# Side-chain recognition between a minibinder and a clostridial nucleotidyl transferase domain

The target, a polymerase nucleotidyl transferase domain-containing protein from Clostridia: MSPNQKAIDIARLYVETLRKKNLPIKSVILFGSQARGDYESDSDIDVLVVTEKLDAKIREVILNEAFEISLDKDVVLIPLIYDLEKFESPLFRSGPLYQSISREGIIILAYPHFRG

The starting design, a 93-residue minibinder: MSKRILIPFTLKVEYADGEVETVRALLIAYKNGPSSVRKLQELPESVVDAVVEAARKIYEKYFGKPPKELRDGNPRRVSEKSGNVRVLSVDND

Co-folded model of the target and the binder:
Amino acid sequence: MSPNQKAIDIARLYVETLRKKNLPIKSVILFGSQARGDYESDSDIDVLVVTEKLDAKIREVILNEAFEISLDKDVVLIPLIYDLEKFESPLFRSGPLYQSISREGIIILAYPHFRG
Amino acid sequence: MSKRILIPFTLKVEYADGEVETVRALLIAYKNGPSSVRKLQELPESVVDAVVEAARKIYEKYFGKPPKELRDGNPRRVSEKSGNVRVLSVDND
């Protein structure tokens, strides 16, 4: 099954809105049914948002922009927000979400200076 | 297809240790079908119950009747923290 191109385009729009807010966003990854291709017409658009720094203000902006896009595009865009420390942690890297993202995730915003 | 209404809402919850947390969630409401809640952060199970109950009250206020079905729509967004919680406030736009 192919990933949902509409979901990819919405995730790309989301990245653009977040970057215009000068947030320290390091990566955005589409996951779940939209990335696997087994989505329904009303399936959530799940995205992992990785930020260098995370506080209450940054979280609020990330969530508000997702809600605005959800209203404007009549979709349900649901971010999951990690700071870089959590994203790189062994606990996360050994867990089921990381496994799923590694296998089937679609990178919308790549970490540009990542050394691997 | 069926019309849905997206209702964002906020809870303030107090944990047993006195810590207060502001919780953001989204009610996806259908008048004549199963409705659901999306957690916008990873939450302890005790807080998840409070989120669903708050969404039920918001639904009833908006539609004048209880939802036919209302469930946690993203159950994997659960954190490891445990303990009783108290809801201090519920706010929706």

The site combines a target helix bearing Glu60, Leu63, Asn64, Phe67 and Leu71, a strand running from Val76 to Leu80, and the acidic loop residues Asp44 and Asp74. The binder meets it with three strands and nearby loops. All structures here are computed rather than measured, so every effect on binding is a prediction.

## L6Y and K39L

The predicted effect of L6Y with K39L is strongly negative. In the starting design, binder Leu6 rests against target Ser70 and Leu71, while binder Lys39 only grazes target Ile78. The mutant has no reliable pose, so neither edit can be singled out.

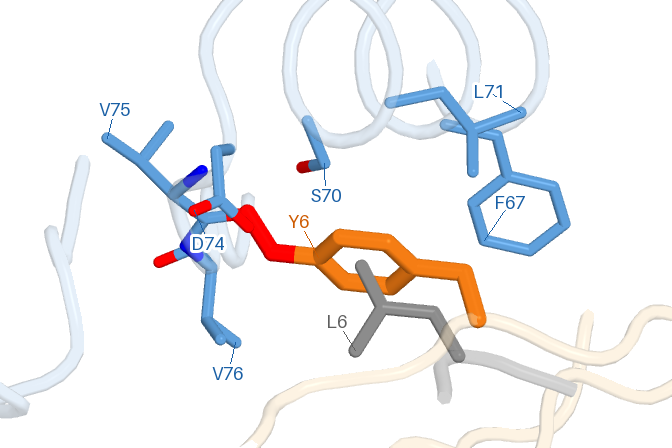
L6Y near target Ser70, Leu71 and Val76, with the old side chain gray, the new one orange and target residues blue. The close-ups each come from a single predicted structure, whose polar contacts are dashed; a bond that most other predictions lack is treated as absent in the text.

## R24Y and R77Y

In the models, R24Y with R77Y appears to boost binding. On the second strand, binder Arg24 contacts target Leu63 and hydrogen-bonds to Asn64; tyrosine instead lies along Arg59, Glu60 and Leu63. In a binder loop, Tyr77 trades arginine's salt bridge to target Asp46 and its backbone hydrogen bonds for a hydrogen bond to Asp46 and packing against Ile78 and Leu80. Either ring may help by covering nonpolar surface. This mutant becomes the current lead.

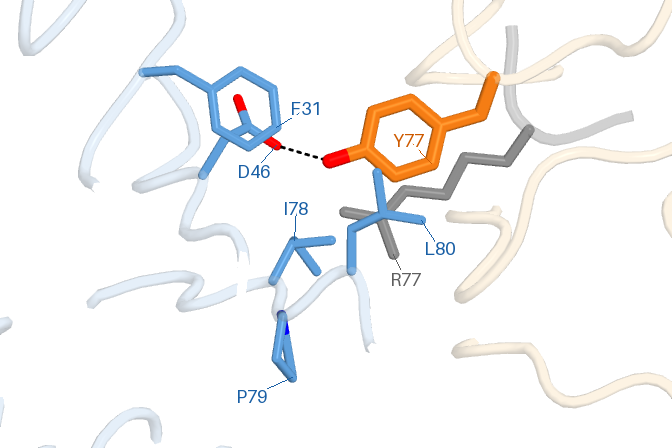
R77Y beside target Asp46, Ile78 and Leu80.

## R38M and Y77E

With R38M and Y77E introduced, predicted affinity falls sharply. On the binder's third strand, Met38 keeps arginine's packing against target Asp44 and Ile78 but cannot form its salt bridge to Asp44. Binder Glu77 holds none of tyrosine's contacts. Both edits make the binder more negative near target aspartates, a plausible cause.

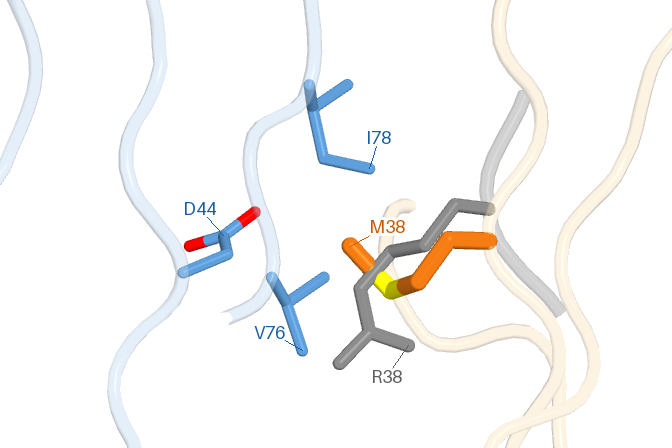
R38M beside target Asp44 and Ile78.

## L6V, Y24F and Q41K

Set against the current lead, L6V, Y24F and Q41K are predicted to underperform by a wide margin. They shorten the binder side chain touching target Leu71, remove the hydroxyl from the ring beside target Glu60, and add a charge near target Leu80. No dependable pose emerges to show which matters.

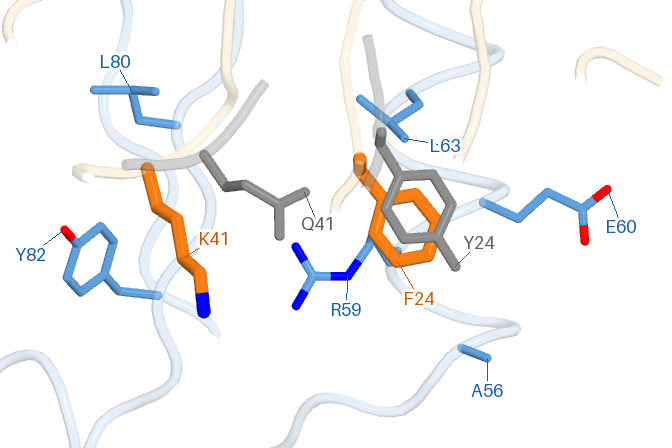
Y24F and Q41K with target Glu60, Leu63 and Leu80.

## R4K, L40K and S82P

With R4K, L40K and S82P, modelled binding would probably be severely compromised. Binder Arg4 grips target Asp74 through both a salt bridge and a backbone hydrogen bond, which lysine may not reproduce. Binder Leu40 lies against target Leu63 and Ile78, uninviting neighbors for a charge, while binder Ser82 has no lasting contact. The mutant's placement is uncertain, leaving these explanations tentative.

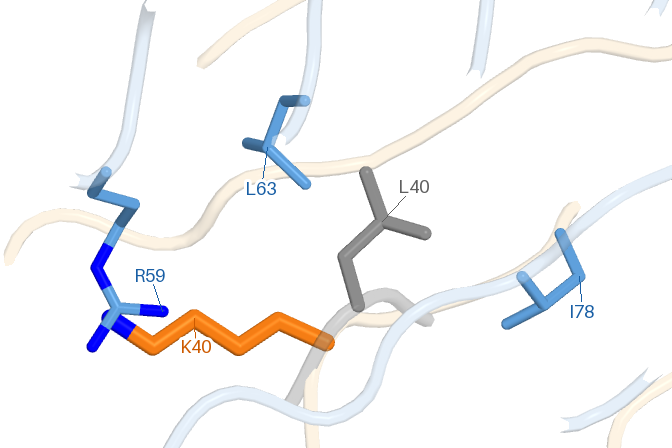
L40K laid onto the earlier design's pose, near target Leu63 and Ile78.

## R38K and Y77R

The computed effect of R38K with Y77R is positive. Binder Lys38 preserves the salt bridge to target Asp44 while letting go of Ile78. Binder Arg77, now restored, gives up tyrosine's contacts and hydrogen-bonds to the backbone of target Pro79.

The pose shifts: binder Leu6, Pro8 and Thr10 gain contacts with target Asp74, Leu71 and Phe67, respectively, while others lapse, including binder Leu40 with target Leu63. The benefit may come from this reseating as a whole. Both edits enter the current lead.

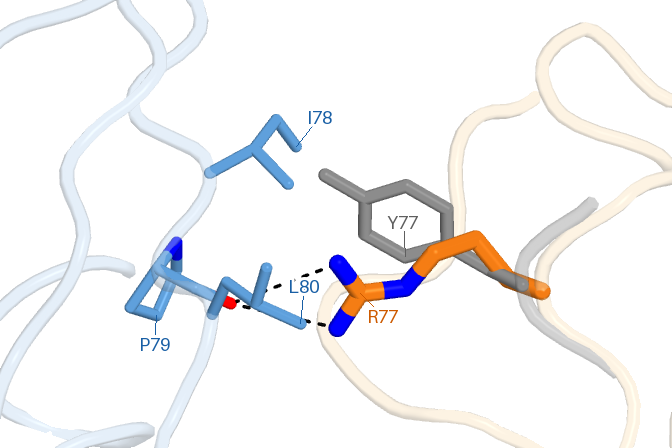
Y77R near target Ile78, Pro79 and Leu80, with the old binder laid onto the new pose.

## K38Q and R77H

K38Q with R77H appears to compromise modelled binding badly. Neutral binder Gln38 abandons target Asp44 for Val76, and binder His77 loses the hydrogen bond to target Pro79. Binder Tyr24 also loses a hydrogen bond to target Glu60. As with Met38, the missing salt bridge is a likely contributor, though again position 77 changes too.

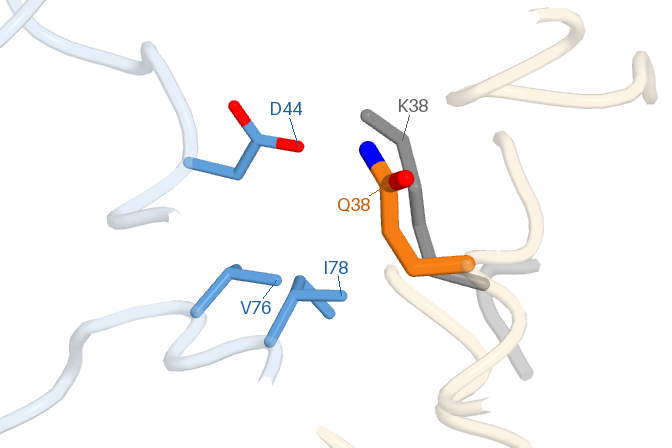
K38Q with target Asp44 and Val76.

## R4N and A25Y

Once R4N and A25Y are introduced, expected affinity drops steeply, and no convincing pose remains. Asparagine lacks the charge and reach that binder Arg4 offers target Asp74. Tyrosine adds bulk where binder Ala25 only brushes target Phe67. Either could unsettle the complex.

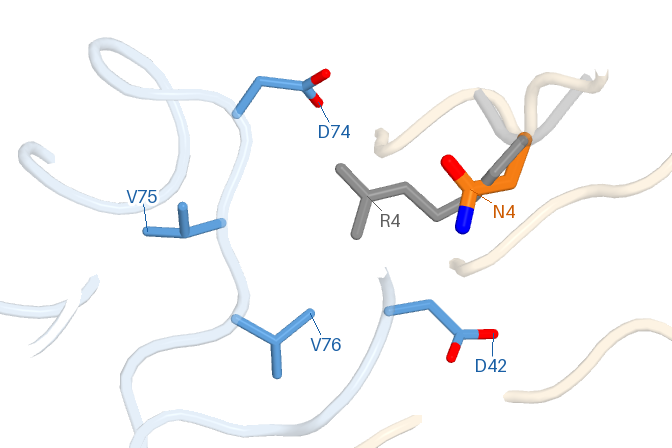
R4N laid onto the earlier design's pose, near target Asp74 and Val75.

## A25D and L26F

The mutant carrying A25D and L26F falls far behind the current lead in predicted binding. Binder Leu26 fits against target Phe67, Ser70 and Val76, whereas Phe26 finds no stable partner, perhaps because the ring suits that space poorly. Binder Asp25 merely skims target Arg59. The pose moves, and the hydrogen bonds to target Glu60 and Pro79 disappear.

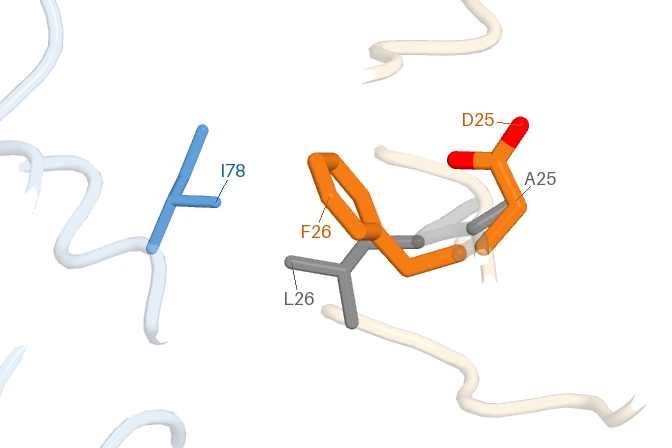
L26F and A25D with target Ile78, the old binder laid onto the new pose.

## L40F and R77F

Making L40F and R77F would, by prediction, greatly weaken binding. Binder Leu40 contacts target Ala66, Phe67 and Ile78; Phe40 instead meets Leu63, Ile78 and Pro79 and forms a backbone hydrogen bond with Ile81. Binder Phe77 exchanges the bond to target Pro79 for packing against Leu80 and Leu97. The binder shifts, and its first strand loses contacts with target Phe67, Leu71 and Asp74, which may outweigh the gains.

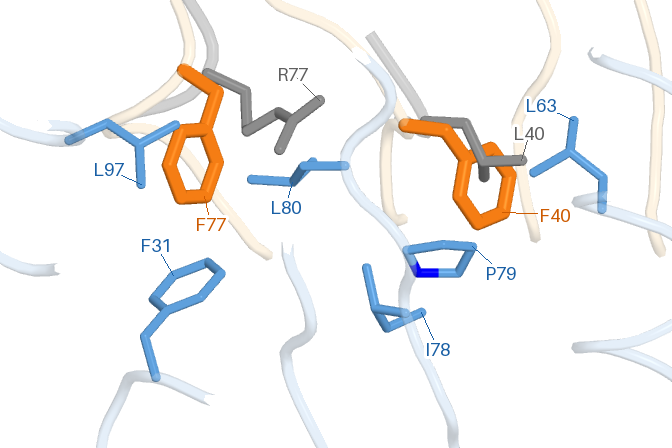
L40F and R77F near target Leu63, Ile78, Leu80 and Leu97, with the old binder laid onto the new pose.

## P8V and L40Y

The modelled effect of P8V with L40Y is markedly negative. Binder Val8 retains proline's contacts with target Phe67 and Leu71. Binder Tyr40 leaves target Ala66 and reaches Leu63 and Pro79. Meanwhile, binder Thr10 loses target Phe67, and binder Tyr24 loses its hydrogen bond to target Glu60. As with Phe40, a larger ring may gain local contact at its neighbors' expense.

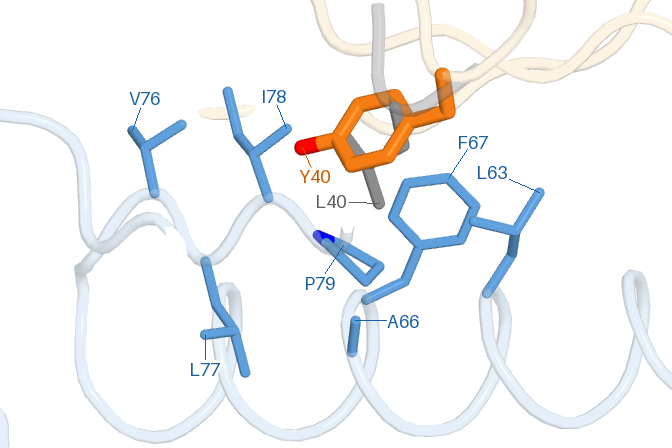
L40Y among target Leu63, Phe67, Ile78 and Pro79.

## L6V and Q41L

According to the models, L6V with Q41L appears to impair binding heavily. In the current lead, binder Leu6 touches target Asp74 and binder Gln41 touches target Leu63. As with the earlier Val6 mutant, no credible pose results. Valine may be too short, but both mutants also alter position 41.

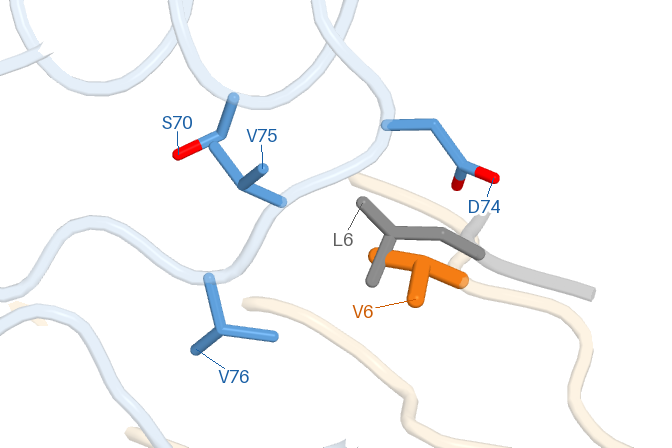
L6V near target Asp74, Val75 and Val76.

## F9I, I28Q and V48A

With F9I, I28Q and V48A introduced, predicted affinity rises. Binder position 9 still scarcely reaches target Phe67, binder Gln28 lies against target Val76 as isoleucine does, and position 48, in a binder helix, makes no persistent contact. Binder Leu26 swaps target Ser70 for Leu71, and binder Leu40 releases target Ile78. These small changes do not explain the gain. All three edits pass into the current lead.

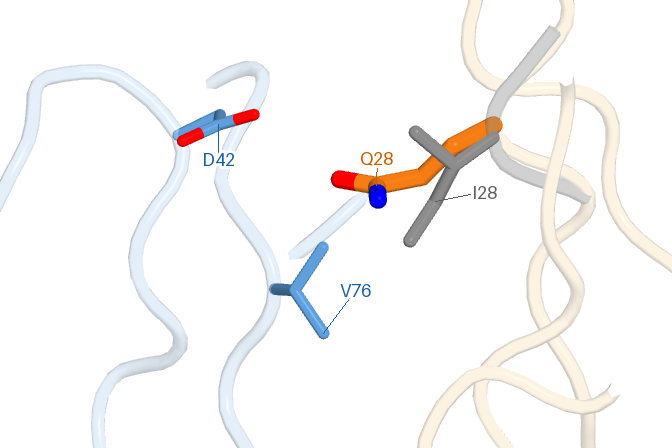
I28Q beside target Asp42 and Val76.

## R4L, P8K and Q28M

The combination of R4L, P8K and Q28M is predicted to trail the current lead by far. Binder Leu4 forfeits arginine's salt bridge and hydrogen bond to target Asp74. Binder Lys8 keeps target Phe67 but leaves Leu71 for Leu63 and a hydrogen bond to Asn64, while binder Met28 stays on target Val76. The binder adopts a different pose, consistent with Arg4 serving as an anchor, although Lys8 could also displace it.

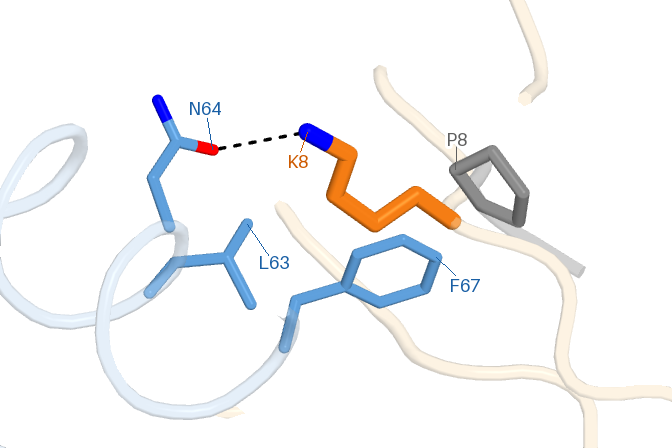
P8K near target Leu63, Asn64 and Phe67, with the old binder laid onto the new pose.

## L11M and D49E

L11M and D49E would probably leave modelled binding about the same. Both edits are conservative, and neither binder position engages the target consistently, before or after. Binder Gln28 loses its contact with target Val76 at no evident cost. The current lead stays as it is.

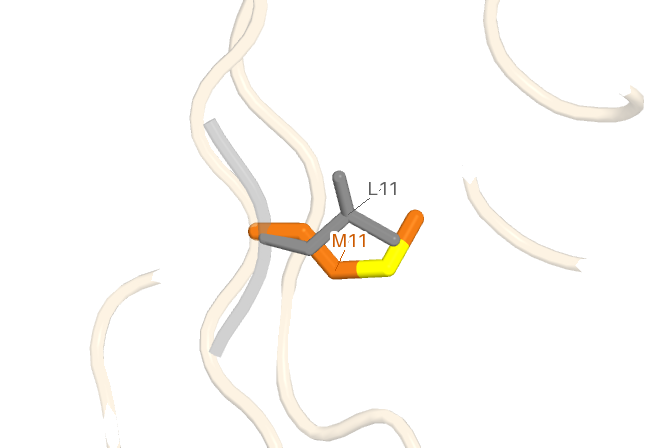
L11M, with no target residue close enough to be drawn.

## A25F, L26F and Q28P

The expected effect of A25F, L26F and Q28P on binding is severely negative. All three alter the binder's second strand, where Ala25 grazes target Phe67, Leu26 nestles against Phe67, Leu71 and Val76, and Gln28 adjoins Val76. The rings may crowd this patch, and proline removes a backbone hydrogen-bond donor, but the pose is too uncertain to tell.

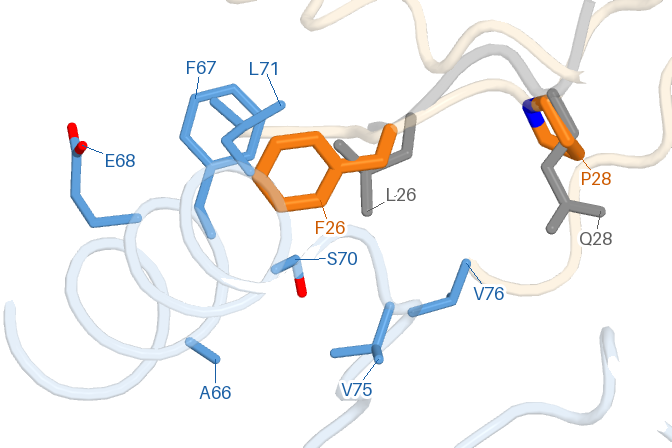
L26F and Q28P laid onto the earlier design's pose, near target Phe67, Leu71 and Val76.

## I9M, Y24Q and R77Y

In the predictions, I9M with Y24Q and R77Y appears to reduce binding. Binder Tyr24 spans target Glu60, Leu63, Asn64 and Phe67; Gln24 hydrogen-bonds to Asn64 and touches Phe67 but loses the rest. Binder Met9 remains peripheral. Binder Tyr77 drops arginine's contacts with target Ile78 and Pro79 and, unlike in the earlier pose, finds no replacement. Its usefulness seems to depend on how the binder sits.

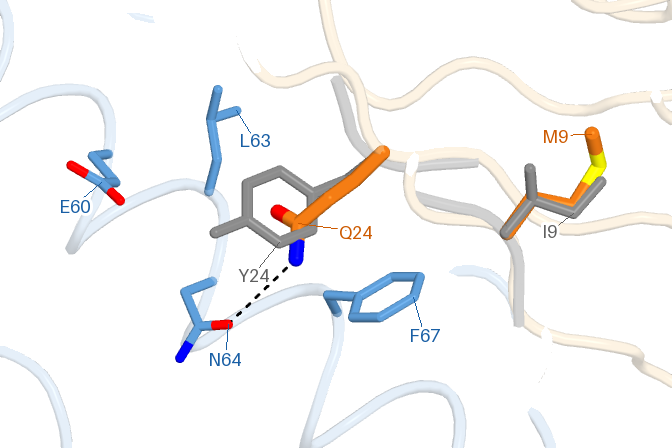
Y24Q and I9M with target Glu60, Leu63, Asn64 and Phe67.

## The final design

The best design carries F9I, R24Y, I28Q, R38K and V48A, with position 77 back at arginine. It is predicted to bind far better than the start, through a confidently modelled interface.

Its sequence: MSKRILIPITLKVEYADGEVETVYALLQAYKNGPSSVKKLQELPESVADAVVEAARKIYEKYFGKPPKELRDGNPRRVSEKSGNVRVLSVDND

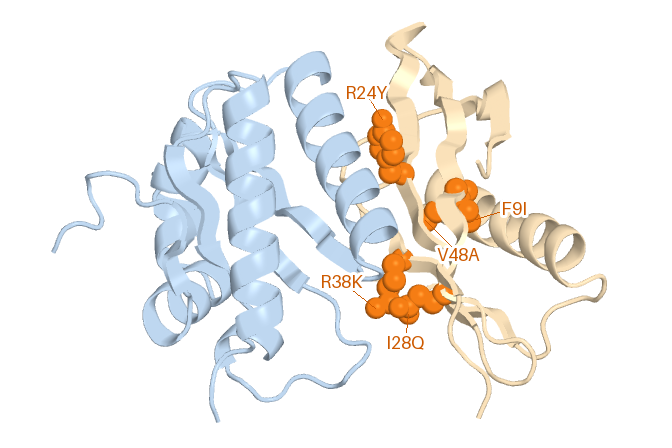
The whole final complex, with the target pale blue, the binder pale orange and side chains that differ from the start as orange spheres.

## What the target wants from a binder

The predictions favor a nonpolar center bordered by positive charges, though no edit is tested alone. Binder Leu6, Pro8, Thr10, Leu26 and Leu40 together cover target Ala66, Phe67, Leu71, Val75 and Val76. Binder Tyr24 extends along the target helix, pairing a broad ring with a hydrogen bond to Glu60. At the edges, the models prefer arginine at binder position 4 for target Asp74, and lysine or arginine at 38 for target Asp44. In the final pose, binder Arg77 suits the backbone of target Pro79.

The predictions disfavor mutants that neutralize position 38, replace Arg4 even with lysine, place aromatic rings at 26 or 40, or exchange Leu6 for valine or tyrosine. Conservative changes away from the interface appear tolerable. New contacts seem worth having only when the binder's first two strands keep their hold on the target helix.